# A nanobody against a HicA-family toxin

A phenylalanine on a β-strand marked this site, with lysines, a short loop and a helix nearby. The target was the HicA-family addiction module toxin from Candidatus Wolfebacteria, and the binder was a nanobody, numbered sequentially along its chain. All structures and binding effects described here were computed, not measured.

Target: MKKLFVNTKSTSSSELEHIARKCDFRVVQGKKHTKIETTDGVFITTVPRHAKIKREVAKEIVKRMNEHGAGIEYI

Starting nanobody: QVQLQESGGGLVQAGGSLRLSCAASGRIDSDEAIGWFRQAPGTEREFVAAIHWDDARTYYADSVKGRFTISIDKAKNTVYLQMNSLKPEDTAVYYCAALSGAVDIDDLDYWGQGTQVTVSS

Folding the sequences together gives this model.
């Protein structure tokens, strides 16, 4: 059952980071970008720091998290 | 804040049709989406369908694809869910909600009372 939703037209970096933590991923601050990793430290993706992430970027971030079992519905 | 009111539920025989309405009081932003969800007794709430307000792009759960159609009437500030070929498994309380940002639907502060759909065999 999918409980996590991302409206790719209207999402922020902080919202995606919050959802990543809900998926038990690690959110790691880098110098230029935030990184999302599995608990074992396997790289999943980066998240740019924006109040509104471009739609195609948000879709790609969600797709990468889903490849690691996140189960996020994006629209 | 926009408030949403569900209506149109009822009792229908399997194979029948119903149209649900989600009427909004207030403005819906162009980049928002409206989603339909449902919950049967003893189960968790599940996604049914969603539509983006600005371009009417639609999204459906696999279990309803081909049978349900979501649409917008902007003049009435209302989203519809046309449910055809109804099955007993579609029996649930149906809710609509605005979908903005990235959310866990279990954390949403407000769900309406919903509208009951009962499909008899």
């Amino acid at each position: 059952m999918k409980k996590l939703f991302v409206n790719t037209k209207s999402t922020s970096s902080s919202e995606l980071e919050h959802i990543a933590r809900k998926c038990d991923f690690r959110v790691v601050q880098g110098k230029k970008h935030t990184k999302i990793e599995t608990t074992d430290g396997v790289f999943i993706t980066t998240v740019p720091r924006h109040a509104k992430i471009k739609r195609e970027v948000a879709k790609e971030i969600v797709k990468r998290m889903n490849e690691h079992g996140a189960g996020i519905e994006y629209i | 804040q926009v408030q949403l009111q569900e209506s149109g539920g009822g009792l229908v025989q399997a194979g029948g049709s119903l149209r649900l309405s989600c009427a909004a009081s207030g403005r819906i932003d162009s980049d928002e989406a409206i989603g339909w969800f449902r919950q049967a007794p003893g189960t968790e709430r599940e996604f049914v369908a969603a539509i983006h307000w600005d371009d009417a792009r639609t999204y459906y759960a696999d279990s309803v694809k081909g049978r349900f159609t979501i649409s917008i009437d902007k003049a009435k500030n209302t989203v519809y869910l046309q449910m055809n070929s109804l099955k007993p498994e579609d029996t649930a309380v149906y809710y609509c909600a605005a979908l903005s940002g990235a959310v866990d639907i279990d954390d949403l502060d407000y769900w309406g009372q919903g509208t009951q759909v009962t499909v008899s065999s």

The nanobody's CDR3 ran alongside the target's strand, pairing backbones at Lys3, Phe5 and Asn7. Framework residues Phe37 and Phe47 rested against target Phe5, while CDR1 and CDR2 met target Lys9. Each candidate made one or more swaps in the running best.

## The rim of the site

The first candidate was Y59M+V103I+D107Y. Binder Tyr59 had touched target Arg55 and Ile75, Val103 had paired with the Phe5 backbone, and Asp107 had formed a salt bridge with Lys22. Predicted affinity turned out lower. Ile103 added packing on Phe5, but the Arg55 hydrogen bond and that salt bridge disappeared, and no single swap could be blamed.

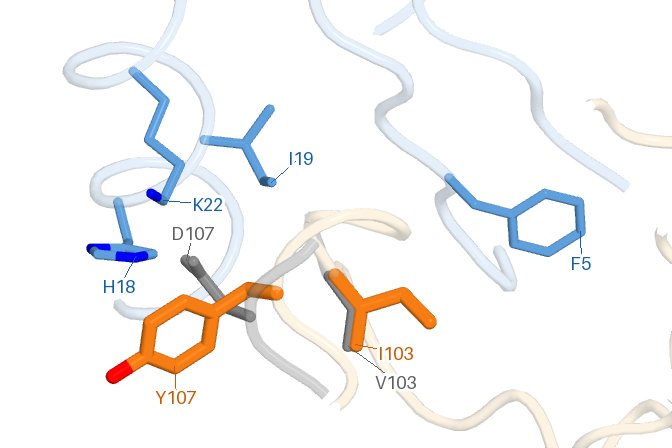
V103I and D107Y near target Phe5, His18, Ile19 and Lys22, with old side chains gray, new ones orange and target residues blue. In every panel, a dashed line is a polar contact in that particular model; the text counts only contacts that most of the models share.

In D29S+E32D+S100D, binder Asp29 had lacked a steady partner, Glu32 had grazed target Asn7, and Ser100 had brushed Asn7 and Ser10. The prediction was probably indistinguishable from the running best. Asp100 hydrogen-bonded to target Ser10 without evident benefit, and the starting design stayed.

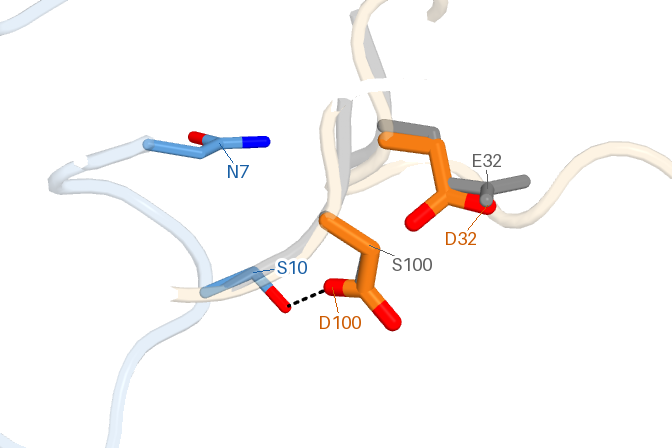
S100D and E32D beside target Asn7 and Ser10.

R57S replaced a binder arginine lying close to target Arg55. Modelled binding improved, and this became the running best. Ser57 made no lasting contact, so the gain probably came from relieving repulsion between two positive charges.

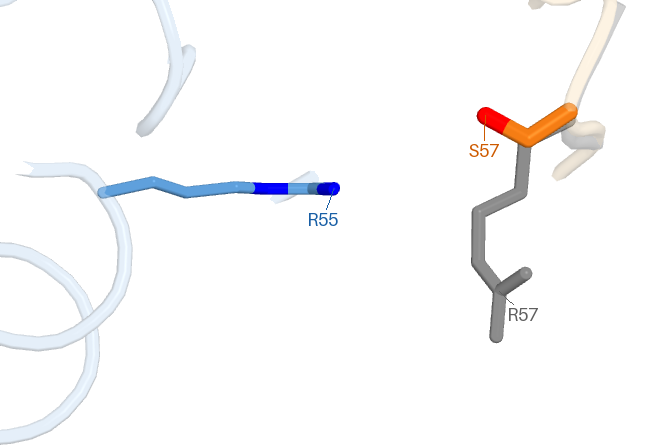
R57S beside target Arg55.

D31N+D104E altered two binder acids. Asp31 had contacted target Asn7, Lys9 and Ser10 and bridged to Lys52, while Asp104 had touched Leu4 and bridged to Lys22. Computed affinity came out lower. Glu104 kept its salt bridge, but neutral Asn31 lost Lys52 and Lys9, perhaps the costlier change.

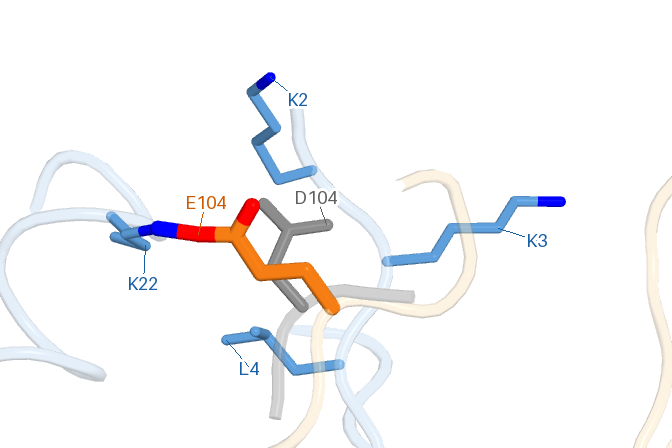
D104E among target Lys2, Lys3, Leu4 and Lys22.

## Around the target's Asn7–Ser10 stretch

A33Q+A50M enlarged two binder alanines, both just reaching target Ile75 and Ala33 also skimming Asn7. The model flagged this as probably far looser than the running best. It found no reliable arrangement of the complex, so crowding was only a guess.

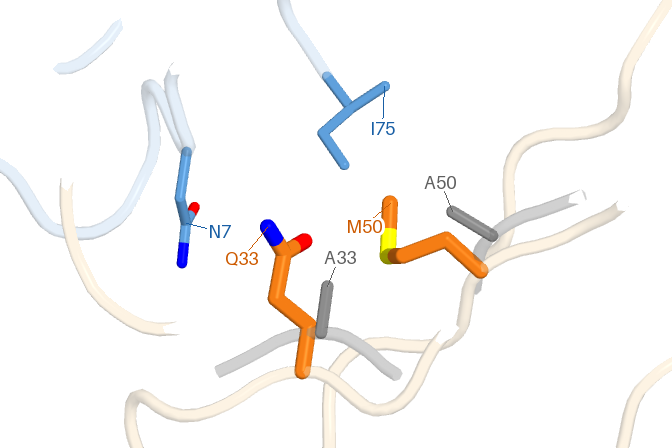
A33Q and A50M near target Asn7 and Ile75.

D31A+G101E changed binder Asp31 again, along with Gly101, whose backbone had hydrogen-bonded to target Asn7 and Ser10. Predicted binding deteriorated sharply. Ala31 hardly reached the target, and Glu101 lost those backbone bonds while approaching the like charge of target Glu15. Either swap could have hurt.

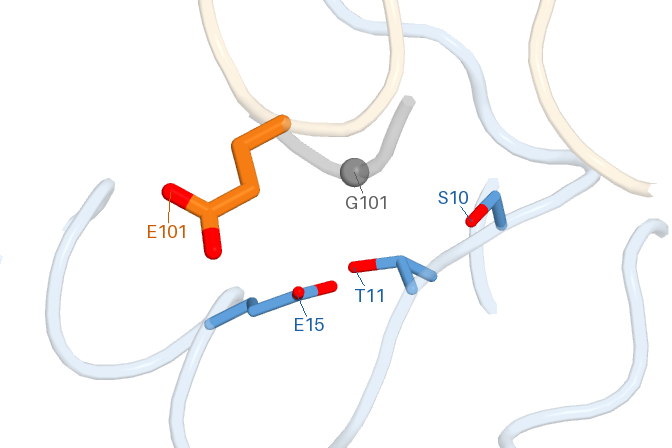
G101E near target Ser10, Thr11 and Glu15.

D55E+G101S took on the same glycine and binder Asp55, a salt-bridge partner of target Lys9. Expected affinity turned out much lower. Glu55 lost the bridge despite keeping its charge. Ser101 held target Asn7 and reached Thr11 and Glu15 but gave up Ser10, suggesting that even a small side chain disturbed the fit.

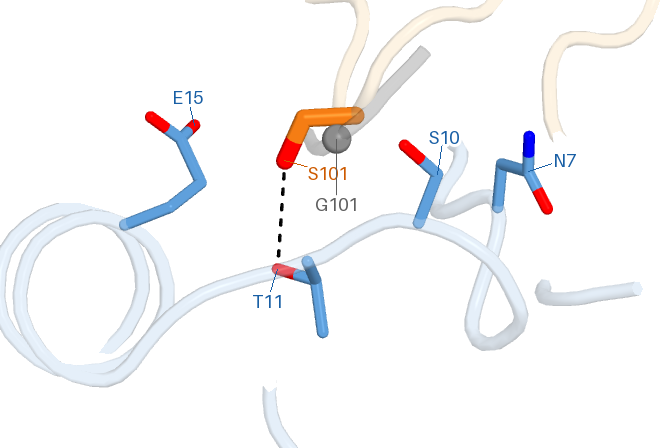
G101S among target Asn7, Ser10, Thr11 and Glu15.

## Where CDR3 met strand and helix

V103T changed a binder valine that had paired with target Phe5 through its backbone. It was predicted to be looser than the running best. The pairing survived and binder Asp31 gained a hydrogen bond to target Ser10, so the contacts did not explain the decline.

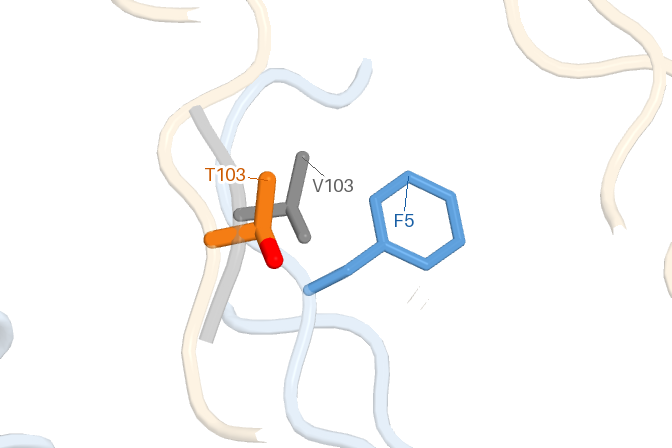
V103T beside target Phe5.

D55N+A102I combined binder Asp55, bridged to target Lys9, with Ala102, which had nestled against Glu15 and Ile19 on the helix. Computed binding deteriorated greatly. Asn55 only grazed Lys9, and Ile102 reached the same partners as alanine. Lost charge, added bulk or both may have been responsible.

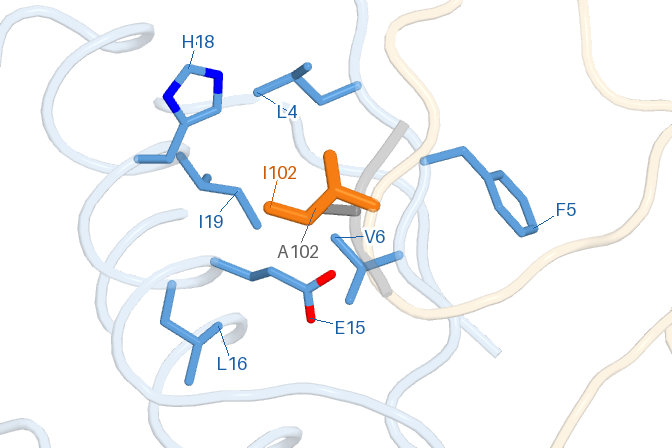
A102I near target Val6, Glu15 and Ile19.

Next came A33Y+G101R+I105M. Binder Ala33 had skimmed target Asn7 and Ile75, Gly101 had bonded to Asn7 and Ser10, and Ile105 had paired with Lys3 and leaned on Phe5. Predicted affinity was far lower. Met105 kept its partners, but Arg101 lost the backbone bonds. Tyr33 lay against target Asn7, Lys9 and Ser10, apparently displacing binder Asp31.

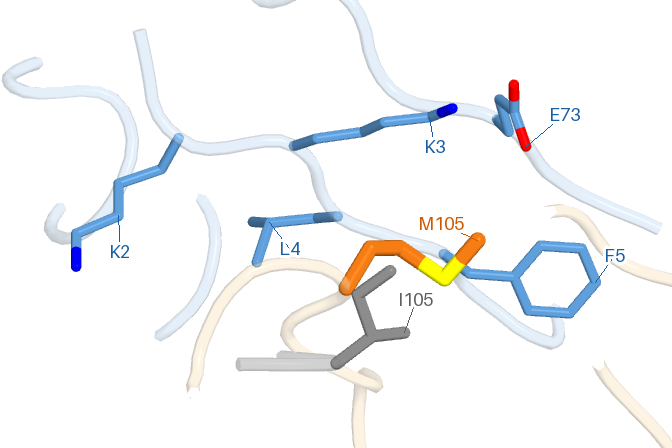
I105M near target Lys3, Leu4 and Phe5.

In L99P+S100Y, binder Leu99 had touched target Ile75 and bonded through its backbone to Asn7, while Ser100 had hydrogen-bonded to Ser10 in the running best. The candidate was flagged as probably much looser. Both bonds vanished, although Pro99 touched target Phe5. Proline has no backbone NH and restricts loop shape, which may have contributed.

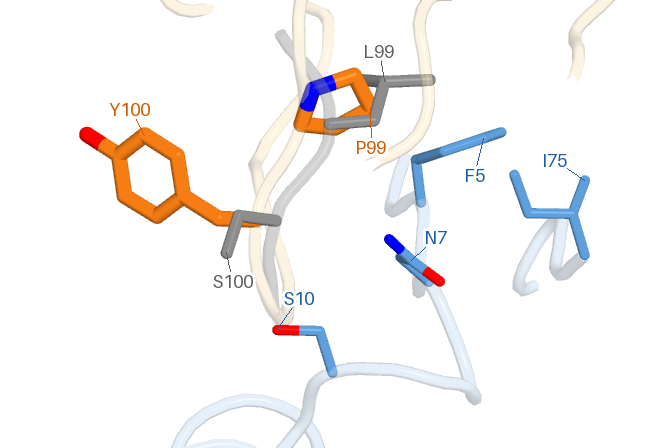
L99P and S100Y near target Phe5, Asn7, Ser10 and Ile75.

## The far end of CDR3

E32L+V103K+D107E changed binder Glu32, which had grazed target Asn7, Val103, paired with Phe5, and Asp107, by then without a steady partner. Modelled binding improved, and all three swaps were carried forward. Leu32 made no consistent contact and Lys103 kept the pairing. Glu107 reached target His18 and Lys22 with a hydrogen bond and a salt bridge. Its extra length plausibly helped, though it was never tested alone.

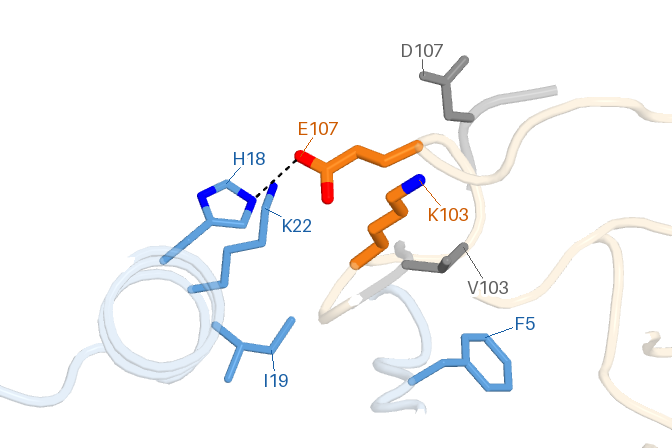
V103K and D107E near target Phe5, His18, Ile19 and Lys22.

D55E+D104E+I105G involved binder Asp55 and Asp104, bridged to target Lys9 and Lys22 respectively, and Ile105, which had paired with Lys3 and covered Phe5. Computed affinity turned out far lower. Glu104 retained its bridge, but Glu55 again lost Lys9. Gly105 kept only the backbone pairing, probably leaving target Phe5 less buried.

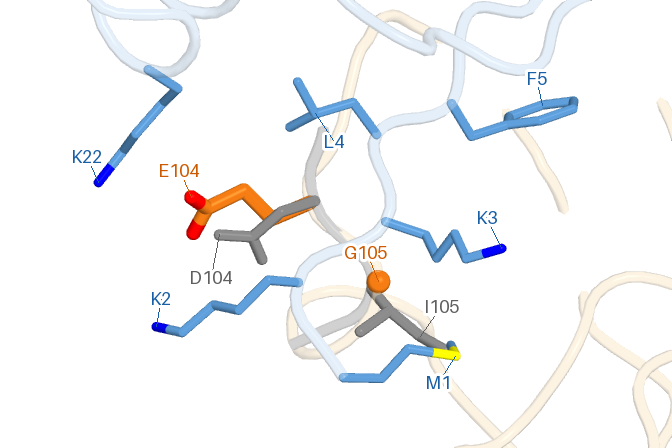
D104E and I105G near target Lys3, Leu4, Phe5 and Lys22.

D106E lengthened a binder aspartate that had formed a salt bridge with target Lys2 in the running best. The prediction was probably looser binding. Glu106 lost Lys2 and merely brushed target Lys3, suggesting that the charge had to sit at the right distance.

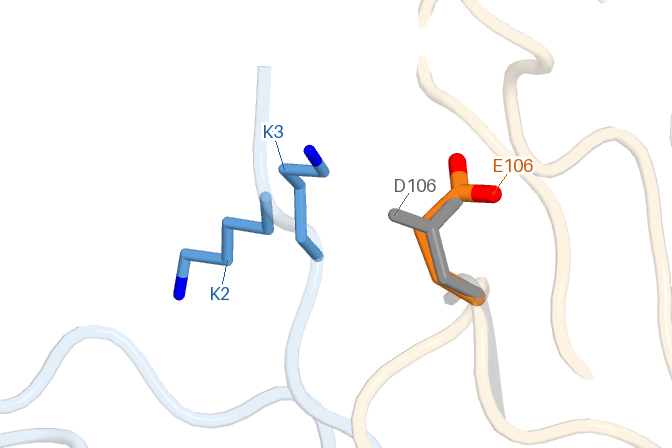
D106E beside target Lys2 and Lys3.

## The helix face and the target's C-terminus

In Y59H+G101S+A102M, binder Tyr59 had contacted target Arg55 and Ile75, Gly101 had held Asn7 and Ser10, and Ala102 had sat against Glu15 and Ile19. Predicted binding deteriorated severely. His59 lost Arg55, Ser101 again lost Ser10 while bonding to Glu15, and Met102 traded Glu15 for target Leu4. Together the larger CDR3 side chains may have shifted the loop.

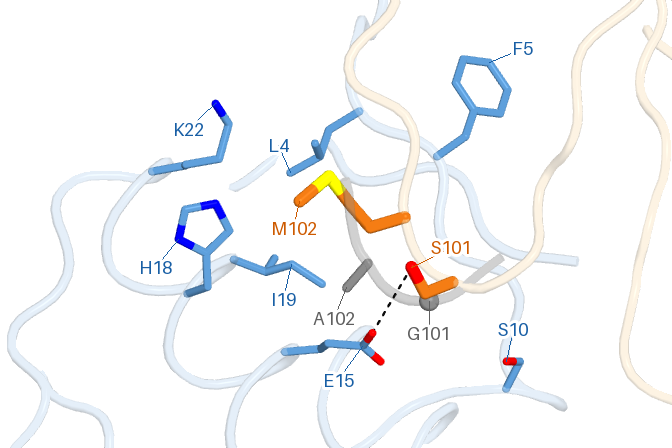
A102M and G101S near target Leu4, Ser10, Glu15 and Ile19.

A102H changed only the binder alanine facing target Glu15 and Ile19. Expected affinity came out much lower. His102 added hydrogen bonds to Glu15 and packing on target Val6, yet binder Leu99 lost Ile75 and Ile105 lost Phe5. As with isoleucine and methionine here, a larger residue seemed to unsettle packing elsewhere.

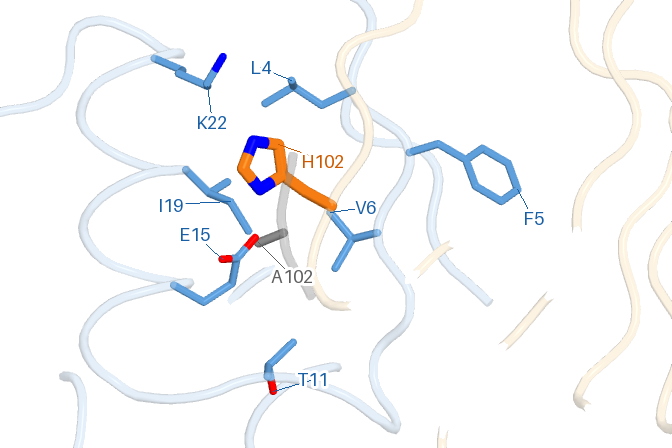
A102H near target Val6, Glu15 and Ile19.

K103R+D104L replaced binder Lys103, paired with target Phe5, and Asp104, which had touched Lys2 and bridged to Lys22. The model flagged it as probably looser than the running best. Arg103 gained a salt bridge to target Glu15, but Leu104 could only pack against Lys22, and that exchange may have been unfavorable.

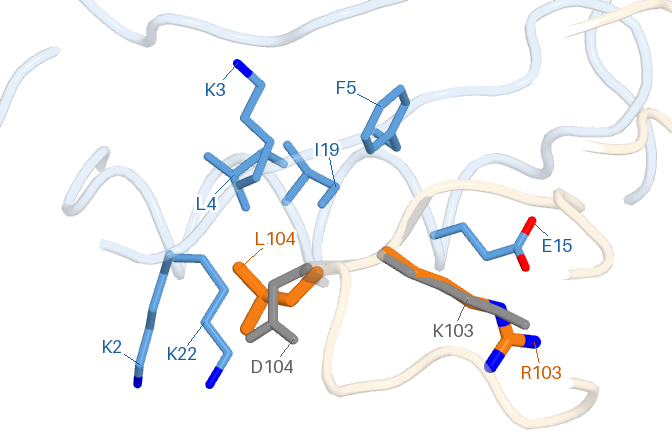
D104L and K103R near target Lys2, Phe5, Glu15 and Lys22.

Y59F+S100E changed binder Tyr59, hydrogen-bonded to target Arg55 and resting on Ile75, and Ser100, now only brushing Asn7 and Ser10. Predicted binding improved, and both swaps were kept. Phe59 stayed on Ile75 without the Arg55 bond, so that bond appeared dispensable. Glu100 remained peripheral, and the contacts offered no clear reason for the gain.

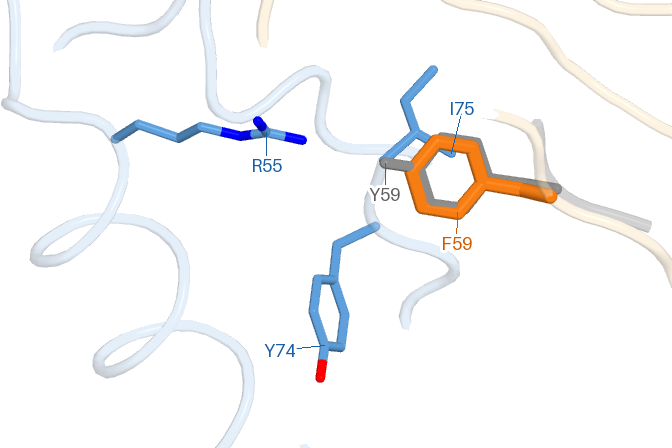
Y59F near target Arg55, Tyr74 and Ile75.

## What the target asked of a binder

The best design carried E32L+R57S+Y59F+S100E+V103K+D107E. It was predicted to bind far better than the start, with a confidently modelled interface.

Final nanobody: QVQLQESGGGLVQAGGSLRLSCAASGRIDSDLAIGWFRQAPGTEREFVAAIHWDDASTFYADSVKGRFTISIDKAKNTVYLQMNSLKPEDTAVYYCAALEGAKDIDELDYWGQGTQVTVSS

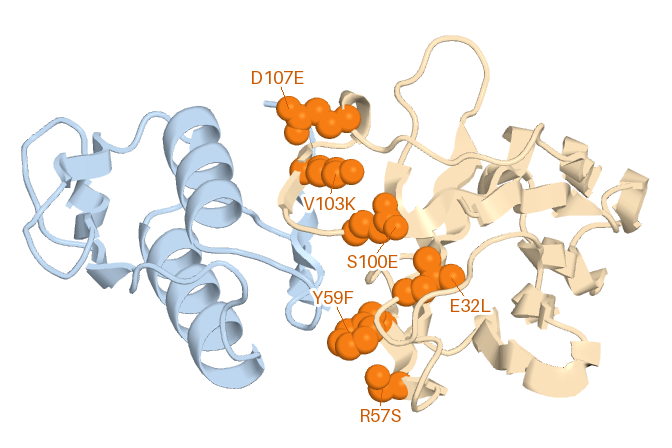
The final complex, with the target pale blue, the binder pale orange and side chains differing from the start as orange spheres.

The predictions favored a CDR3 whose backbone at binder positions 101, 103 and 105 paired with target Ser10, Asn7, Phe5 and Lys3. That fit went with glycine at 101 and alanine at 102. Every enlargement fared much worse, although only A102H was tested alone. Position 103 accepted lysine, while threonine was disfavored.

They also favored hydrophobic cover for target Phe5 and Ile75. Binder Phe37, Phe47, Leu99 and Ile105 surrounded the former, and Ala50, His52, Phe59 and Leu99 met the latter. Around this core, acids of suitable length answered the target's lysines: binder Asp54 and Asp55 at Lys9, Asp106 at Lys2, and Asp104 and Glu107 at Lys22. Binder Asp31 lay against target Asn7, Lys9 and Ser10.

The clearest things to avoid, by these predictions, were a positive charge at binder position 57 beside target Arg55, bulk at 102 and a longer acid at 106. With less certainty, since other swaps accompanied them, the same went for enlarging binder Ala33, Ala50 or Gly101, replacing Asp31 or Asp55, putting proline at 99, and removing the side chain at 105.